Substitutions in a Minibinder Against Thioredoxin

The target was thioredoxin from Listeriaceae: MTSIEIKSLEEFQNHMASEELVYVDFWKDNCPNCKMLDLSFQEFNNSAQAEKVKVLKVKLEEMGENFFFEQDIRQTPTLVLYKGGEELTRLNGFIPPNKIEEILEQNA

The starting minibinder was: NDEFEEFVRKNDFLKEYRREHPEAMELVREWFYGSSYEEILRKARERGFSDEELRILARMMEDLLDALDRELERRAERARQ

Computed backbone of the complex, before any changes:
Amino acid sequence: MTSIEIKSLEEFQNHMASEELVYVDFWKDNCPNCKMLDLSFQEFNNSAQAEKVKVLKVKLEEMGENFFFEQDIRQTPTLVLYKGGEELTRLNGFIPPNKIEEILEQNA
Amino acid sequence: NDEFEEFVRKNDFLKEYRREHPEAMELVREWFYGSSYEEILRKARERGFSDEELRILARMMEDLLDALDRELERRAERARQ
């Protein structure tokens, strides 16, 4: 799967304009569950499903608290699945690799 | 549901922390599963942790993050073969 670190609002919006399925990983520093989500994505990357989705990494310390508030992100990590810029679903907390795959299958 | 236990099993320093500082380790487990750093410090103070015990707790939390980073790096290296 393709994983991209987002550093600006313009960059985020450009990816949201796509018709593709996109996961957005809203994360921050000093967050064990954020690192656990990274591990889950490493395992998910072994799945055939990993070729079907792009992952945008959106960091609180880079994008700012106002941006997170505007996206209704109240905890980290929050994983959101978008298609064509429309939110399909979101998950919080501990997110195992089989859940990442299941959500993608349900919305592909 | 034992992701913390699996991680402790893989990391001897966490086993040692649990043996030496079981009360602090319970707070590290809560943090691992999503409690905020501020909530953990608040609970530690309520439970009467000394300044030294608070420093040990902070070190344990930093060491856990470092161990997670090492696991991420290890898996990335294996993927490159």

All structures and binding effects described here were computed, and none was measured.

The first variant, Phe32→Met + Asp69→Asn, was predicted to be neutral, so the starting design remained the reference. In the binder's third helix, methionine lay against target Met36 as phenylalanine had. In its fifth helix, the salt bridge from Asp69 to target Lys35 became a hydrogen bond from Asn69, while binder Tyr33 gained a contact with target Phe94. Both replacements kept their partners, which may explain the unchanged result.

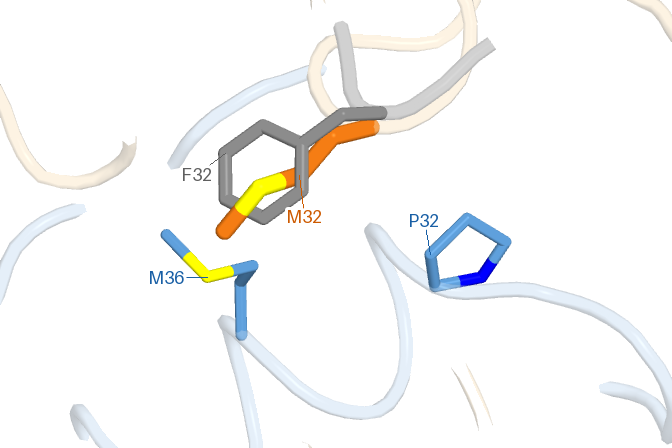
Phe32→Met beside target Pro32 and Met36, with the old side chain in gray, the new one in orange and target residues in blue. Throughout, dashed lines are the polar contacts of just the one model drawn; the text follows the consensus of the predictions, so the two can differ.

Phe32→Trp + Leu65→Tyr scored far below the reference, and the model could not place the variant reliably. Binder Leu65, in the fifth helix, had rested against target Asn30, Pro32 and Lys35. Both replacements were bulkier, so crowding at either site was a plausible cause.

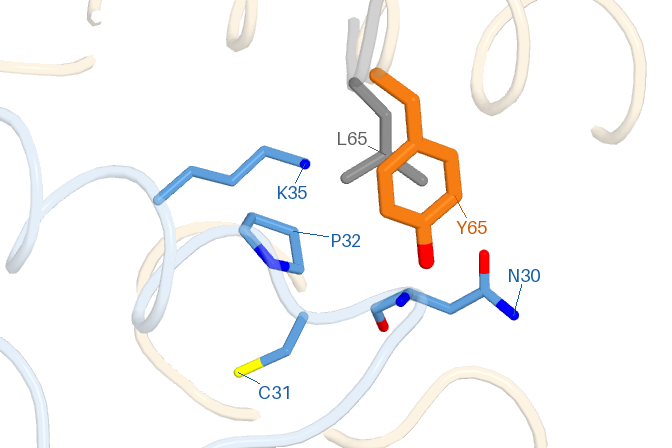
Leu65→Tyr laid onto the earlier design's pose, with target Asn30, Cys31, Pro32 and Lys35.

With Leu68→Ala + Glu71→Asp, the binder was much less likely to bind, by the model, and its position became uncertain. In the fifth helix, Leu68 had covered target Pro32 and Lys35, and Glu71 had lain against target Leu39. Shortening both side chains probably removed useful packing.

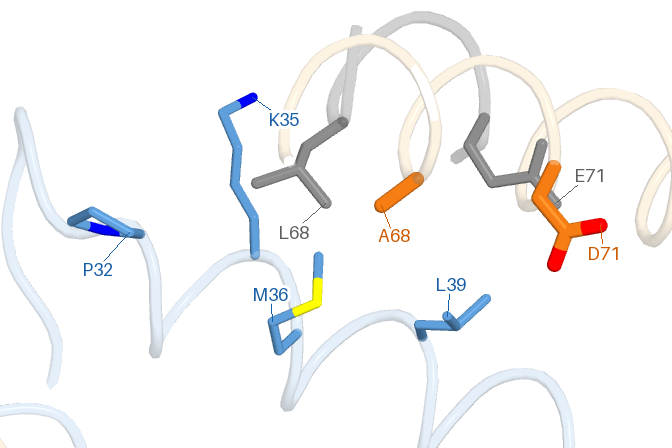
Leu68→Ala and Glu71→Asp near target Pro32, Lys35, Met36 and Leu39.

Trp31→Phe + Leu72→Lys was predicted to be deleterious and gave no dependable complex. Binder Trp31, in the third helix, had touched target Pro32. Binder Leu72, in the fifth, had sat among target Lys35, Asp38 and Leu39, its backbone hydrogen-bonded to target Gln42. A positive charge may have been unwelcome near Lys35 and Leu39, although this pair alone could not establish that.

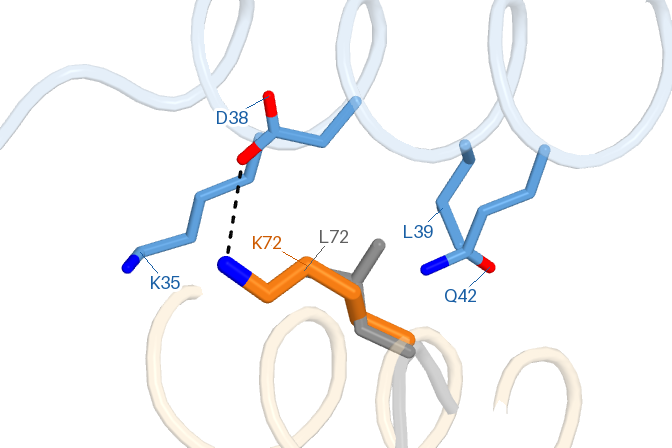
Leu72→Lys among target Lys35, Asp38, Leu39 and Gln42.

Arg75→Leu + Ala79→Gln scored above the reference and replaced it. Near the end of the fifth helix, Arg75 had touched target Leu39 and Gln42, whereas leucine kept only Gln42. Ala79 had made no lasting contact, but the longer, polar glutamine formed a hydrogen bond to the backbone of target Gln42. Binder Phe32 also gained a contact with target Pro32. The new hydrogen bond was a plausible source of the gain, though it was not tested separately.

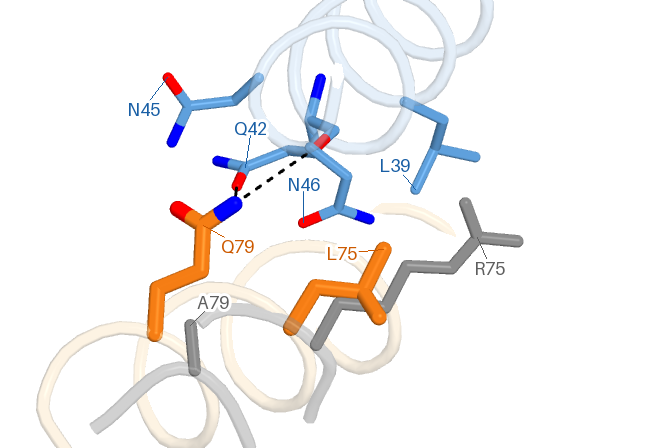
Arg75→Leu and Ala79→Gln near target Leu39, Gln42, Asn45 and Asn46.

The model found Phe32→Glu + Leu65→Val strongly deleterious and settled on no clear binding arrangement. A carboxylate replaced the ring that had covered target Pro32 and Met36, both nonpolar. Valine, shorter and branched closer to the backbone than leucine, may also have fitted poorly against target Asn30, Pro32 and Lys35.

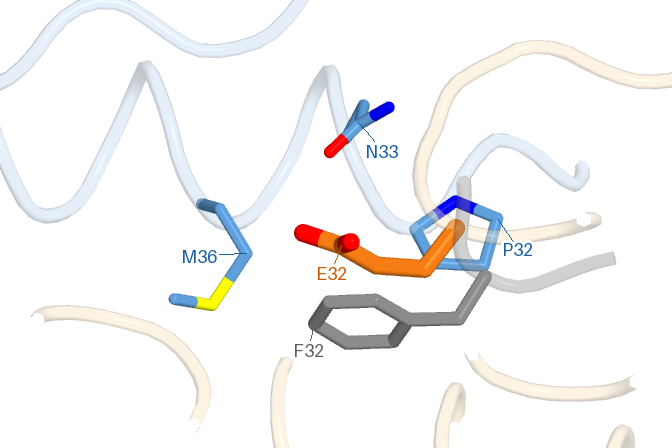
Phe32→Glu beside target Pro32, Asn33 and Met36.

Glu3→His + Gln79→Phe was less likely to bind than the reference, by the model. In the binder's first helix, histidine kept the contacts of Glu3 with target Met36 and Phe94 and added a hydrogen bond to target Asn33. Binder Phe79 lay against target Gln42 and Asn46, but its ring could not supply the hydrogen bond that glutamine had made. That loss may have outweighed the added contacts.

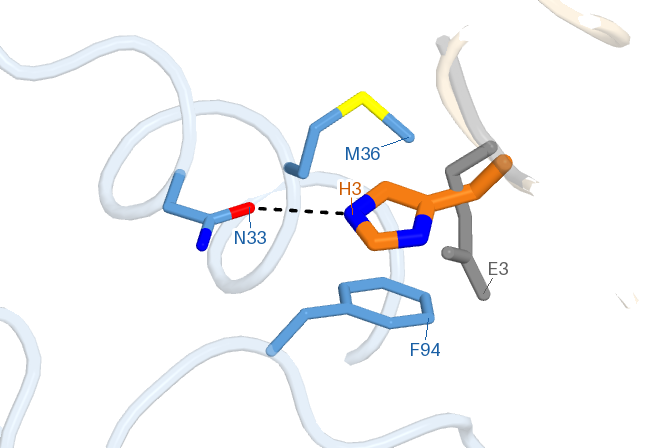
Glu3→His with target Asn33, Met36 and Phe94.

A large predicted loss followed Phe32→His + Leu68→Asp, and the placement of the binder was doubtful. In the reference, both residues had touched target Pro32 and Met36, with Leu68 also reaching target Lys35. Burying polar or charged groups on this largely nonpolar patch would cost them their hydration, a likely reason for the decline.

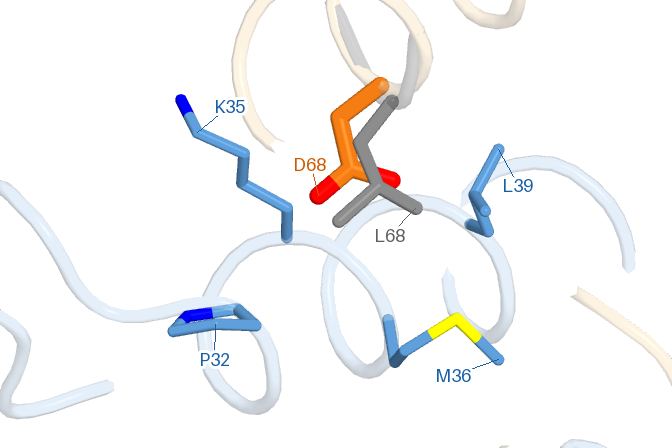
Leu68→Asp laid onto the earlier design's pose, with target Pro32, Lys35, Met36 and Leu39.

Trp31→Phe + Glu62→Asp was predicted to be beneficial and became the reference. The smaller ring kept target Pro32 and also met target Asn30 in the adjoining loop, while binder Glu3 lost its contact with target Met36. Position 62, in the fifth helix, had no persistent contact in either form. A better-seated ring was therefore the simpler explanation, and the result pointed to Lys72 as the likelier fault in the earlier variant containing Phe31.

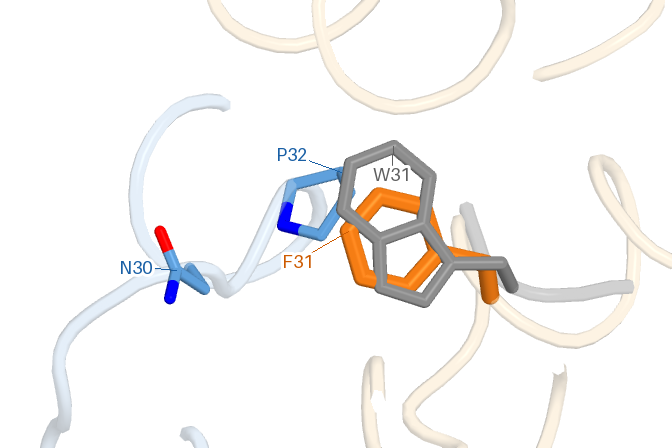
Trp31→Phe beside target Asn30 and Pro32.

Glu3→Asn + Leu68→Lys scored far below the reference and yielded no trustworthy structure of the complex. Binder Glu3 had touched only target Phe94, whereas Leu68 had spanned target Pro32, Lys35 and Met36. Lysine would bring a charge onto that patch, close to another lysine, making position 68 the stronger suspect.

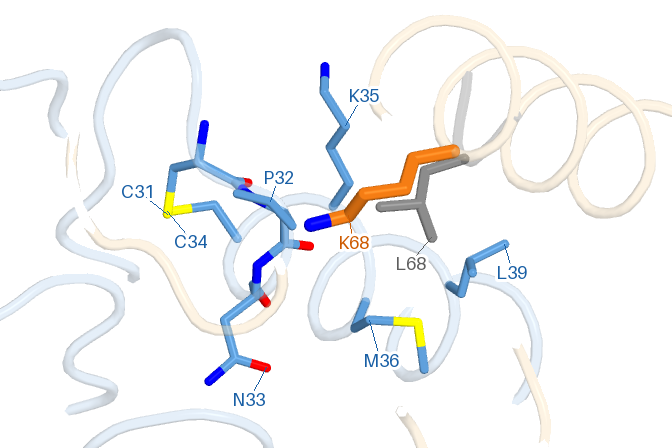
Leu68→Lys laid onto the earlier design's pose, with target residues Cys31 through Met36 and Leu39.

Asn1→Gln + Glu3→Pro scored about level with the reference, which was retained. Position 1, at the binder's N-terminus, held no stable contact before or after. Proline touched target Phe94 as glutamate had, suggesting that this contact did not require a charge. Proline is also often tolerated in the first turn of a helix.

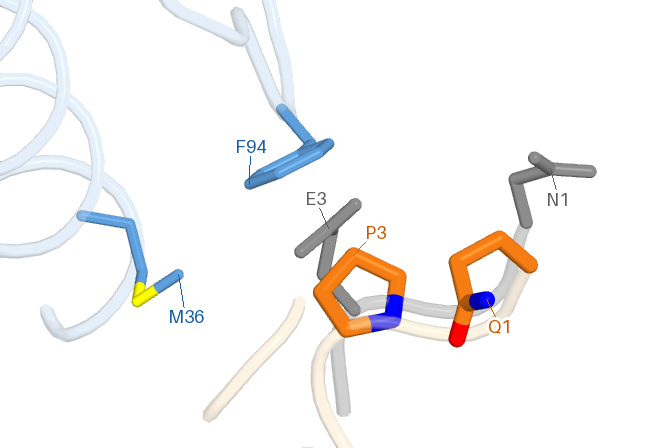
Glu3→Pro and Asn1→Gln, shown with target Met36 and Phe94.

Glu6→Val + Leu75→Arg made the binder more likely to bind, by the model, and was carried forward. Binder Leu75 had only grazed target Leu39 and Gln42 in the reference, while the restored arginine lay against Leu39, probably through its long aliphatic stem. Position 6, in the first helix, had no regular target contact either way, though an indirect effect remained possible. The result suggested that the earlier gain had owed more to Gln79 than to Leu75.

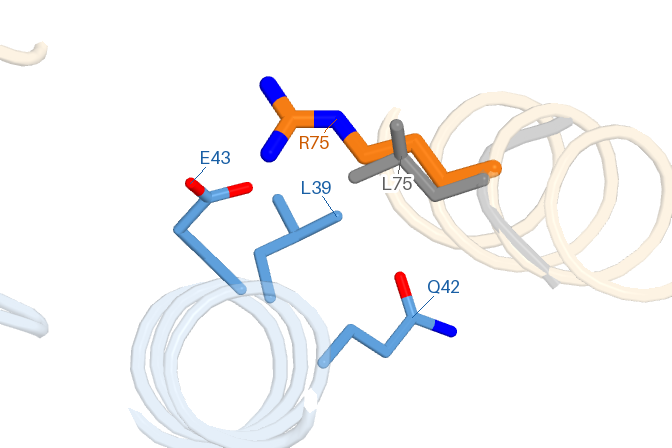
Leu75→Arg near target Leu39, Gln42 and Glu43.

For Phe32→Leu + Leu72→Tyr, the prediction was strongly deleterious, with no well-defined bound position. Leucine kept position 32 nonpolar but changed the shape presented to target Pro32 and Met36. Tyrosine may have been too large for the space among target Lys35, Asp38 and Leu39. Either substitution could have been responsible.

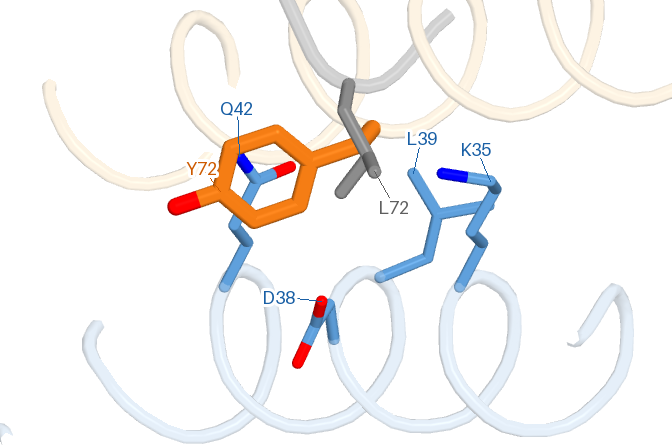
Leu72→Tyr laid onto the earlier design's pose, with target Lys35, Asp38, Leu39 and Gln42.

Glu3→Phe + Leu72→Asn scored below the reference. Binder Phe3 kept the contact with target Phe94. Asn72 still touched target Asp38 and Leu39, kept its backbone bond to Gln42, and added hydrogen bonds to Gln42 and to the backbone of Lys35 and Leu39. Binder Ala76 and Gln79 also gained contacts with Gln42. The extra bonds may not have repaid the cost of burying an amide in place of leucine, although Phe3 could have contributed to the loss.

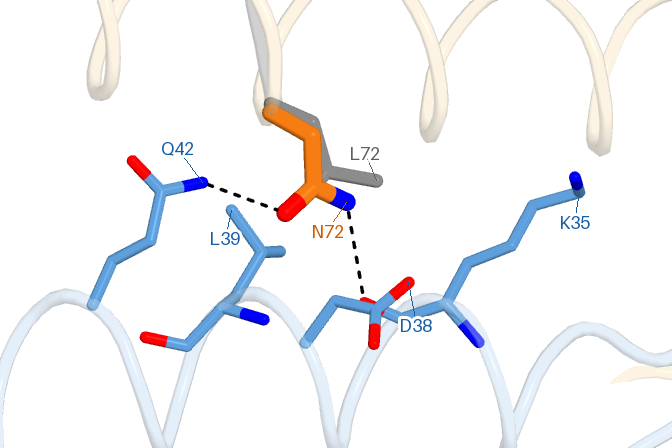
Leu72→Asn among target Lys35, Asp38, Leu39 and Gln42.

By the model, Leu65→Lys + Leu72→Ile was far less likely to bind, and no convincing complex emerged. Isoleucine preserved the nonpolar character of the residue facing target Leu39. Lysine was the more drastic change, placing a positive charge where leucine had met target Asn30, Pro32 and Lys35.

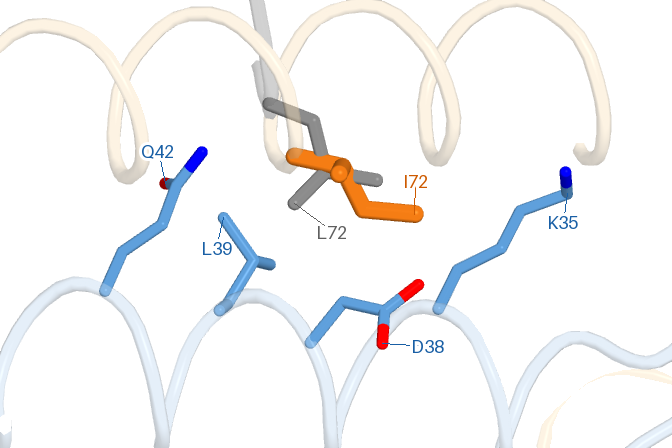
Leu72→Ile laid onto the earlier design's pose, with target Lys35, Asp38, Leu39 and Gln42.

Tyr33→Glu + Leu72→Ile scored above the reference and took its place. In the third helix, binder Glu33 made the same backbone hydrogen bond to target Asn33 that Tyr33 had made in the reference. Ile72 likewise kept leucine's contacts with target Lys35, Asp38, Leu39 and Gln42. These unchanged contacts did not explain the gain. Isoleucine was evidently acceptable here, however, which implicated Lys65 in the preceding variant.

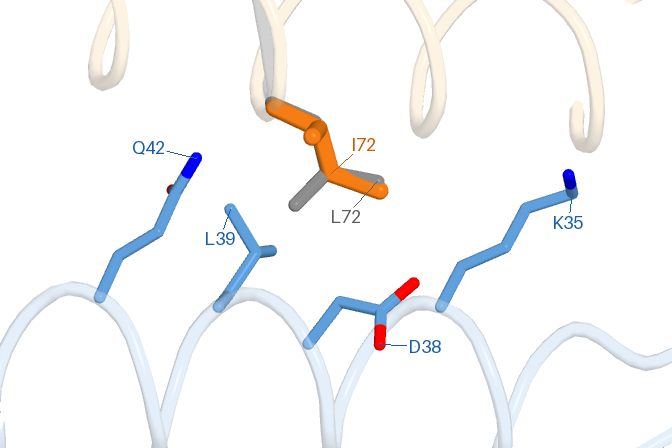
Leu72→Ile with target Lys35, Asp38, Leu39 and Gln42.

Phe32→Ile + Glu71→His was predicted to be strongly deleterious. Binder His71 still touched target Leu39, but Ile32 gave up target Met36, instead meeting Pro32 and hydrogen-bonding through its backbone to Asn33. Binder Glu3 lost a contact with Met36, which it had regained in the reference, and binder Glu33 lost its bond to target Asn33. Uncovering Met36 may have caused the decline, though a cost from histidine could not be excluded.

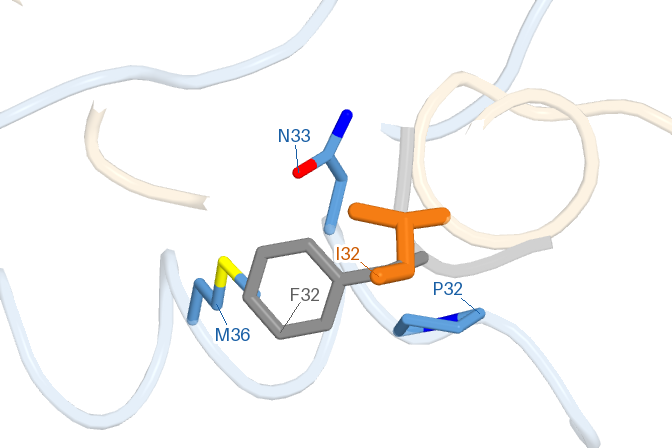
Phe32→Ile beside target Pro32, Asn33 and Met36.

The best design overall was the Tyr33→Glu + Leu72→Ile variant, which scored far above the starting design and had a confidently modelled interface. Relative to the start, it carried Glu6→Val + Trp31→Phe + Tyr33→Glu + Glu62→Asp + Leu72→Ile + Ala79→Gln.

Its sequence was: NDEFEVFVRKNDFLKEYRREHPEAMELVREFFEGSSYEEILRKARERGFSDEELRILARMMDDLLDALDREIERRAERQRQ

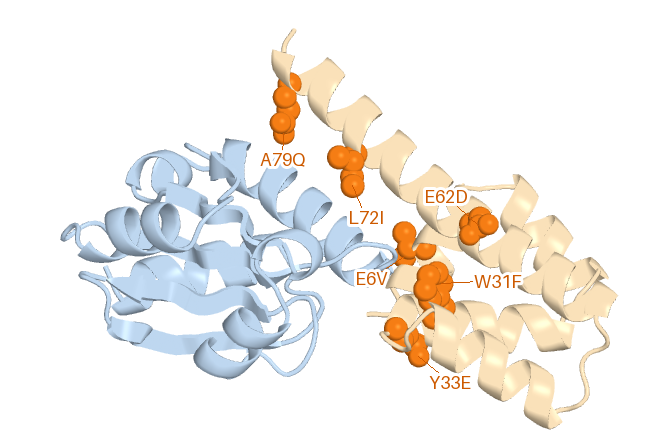
The whole final complex, with the target in pale blue, the binder in pale orange and side chains that differ from the start as orange spheres.

Taken together, the predictions favored close nonpolar packing over target Pro32, Met36, Leu39 and the stem of Lys35. On the binder, this meant phenylalanine at 31, phenylalanine or perhaps methionine at 32, leucine at 65 and 68, and isoleucine or leucine at 72. Leu64, never varied, also touched target Pro32. Around this core, the favored design had Glu71 and Arg75 against target Leu39, Gln79 bonded to the backbone of target Gln42, and the backbone of residue 33 bonded to target Asn33. Asp69 paired with target Lys35, though asparagine appeared tolerable, and either glutamate or proline served at position 3 against target Phe94.

The predictions disfavored variants with charged or polar side chains at binder positions 32, 65, 68 or 72, with larger rings at 32, 65 or 72, or with shortened side chains at 65 or 68. Leucine or isoleucine at 32 and replacements of Glu71 also appeared only in poor variants. Because substitutions came in pairs, these preferences were inferences, but they consistently favored a well-fitted nonpolar core with polar contacts at its edge.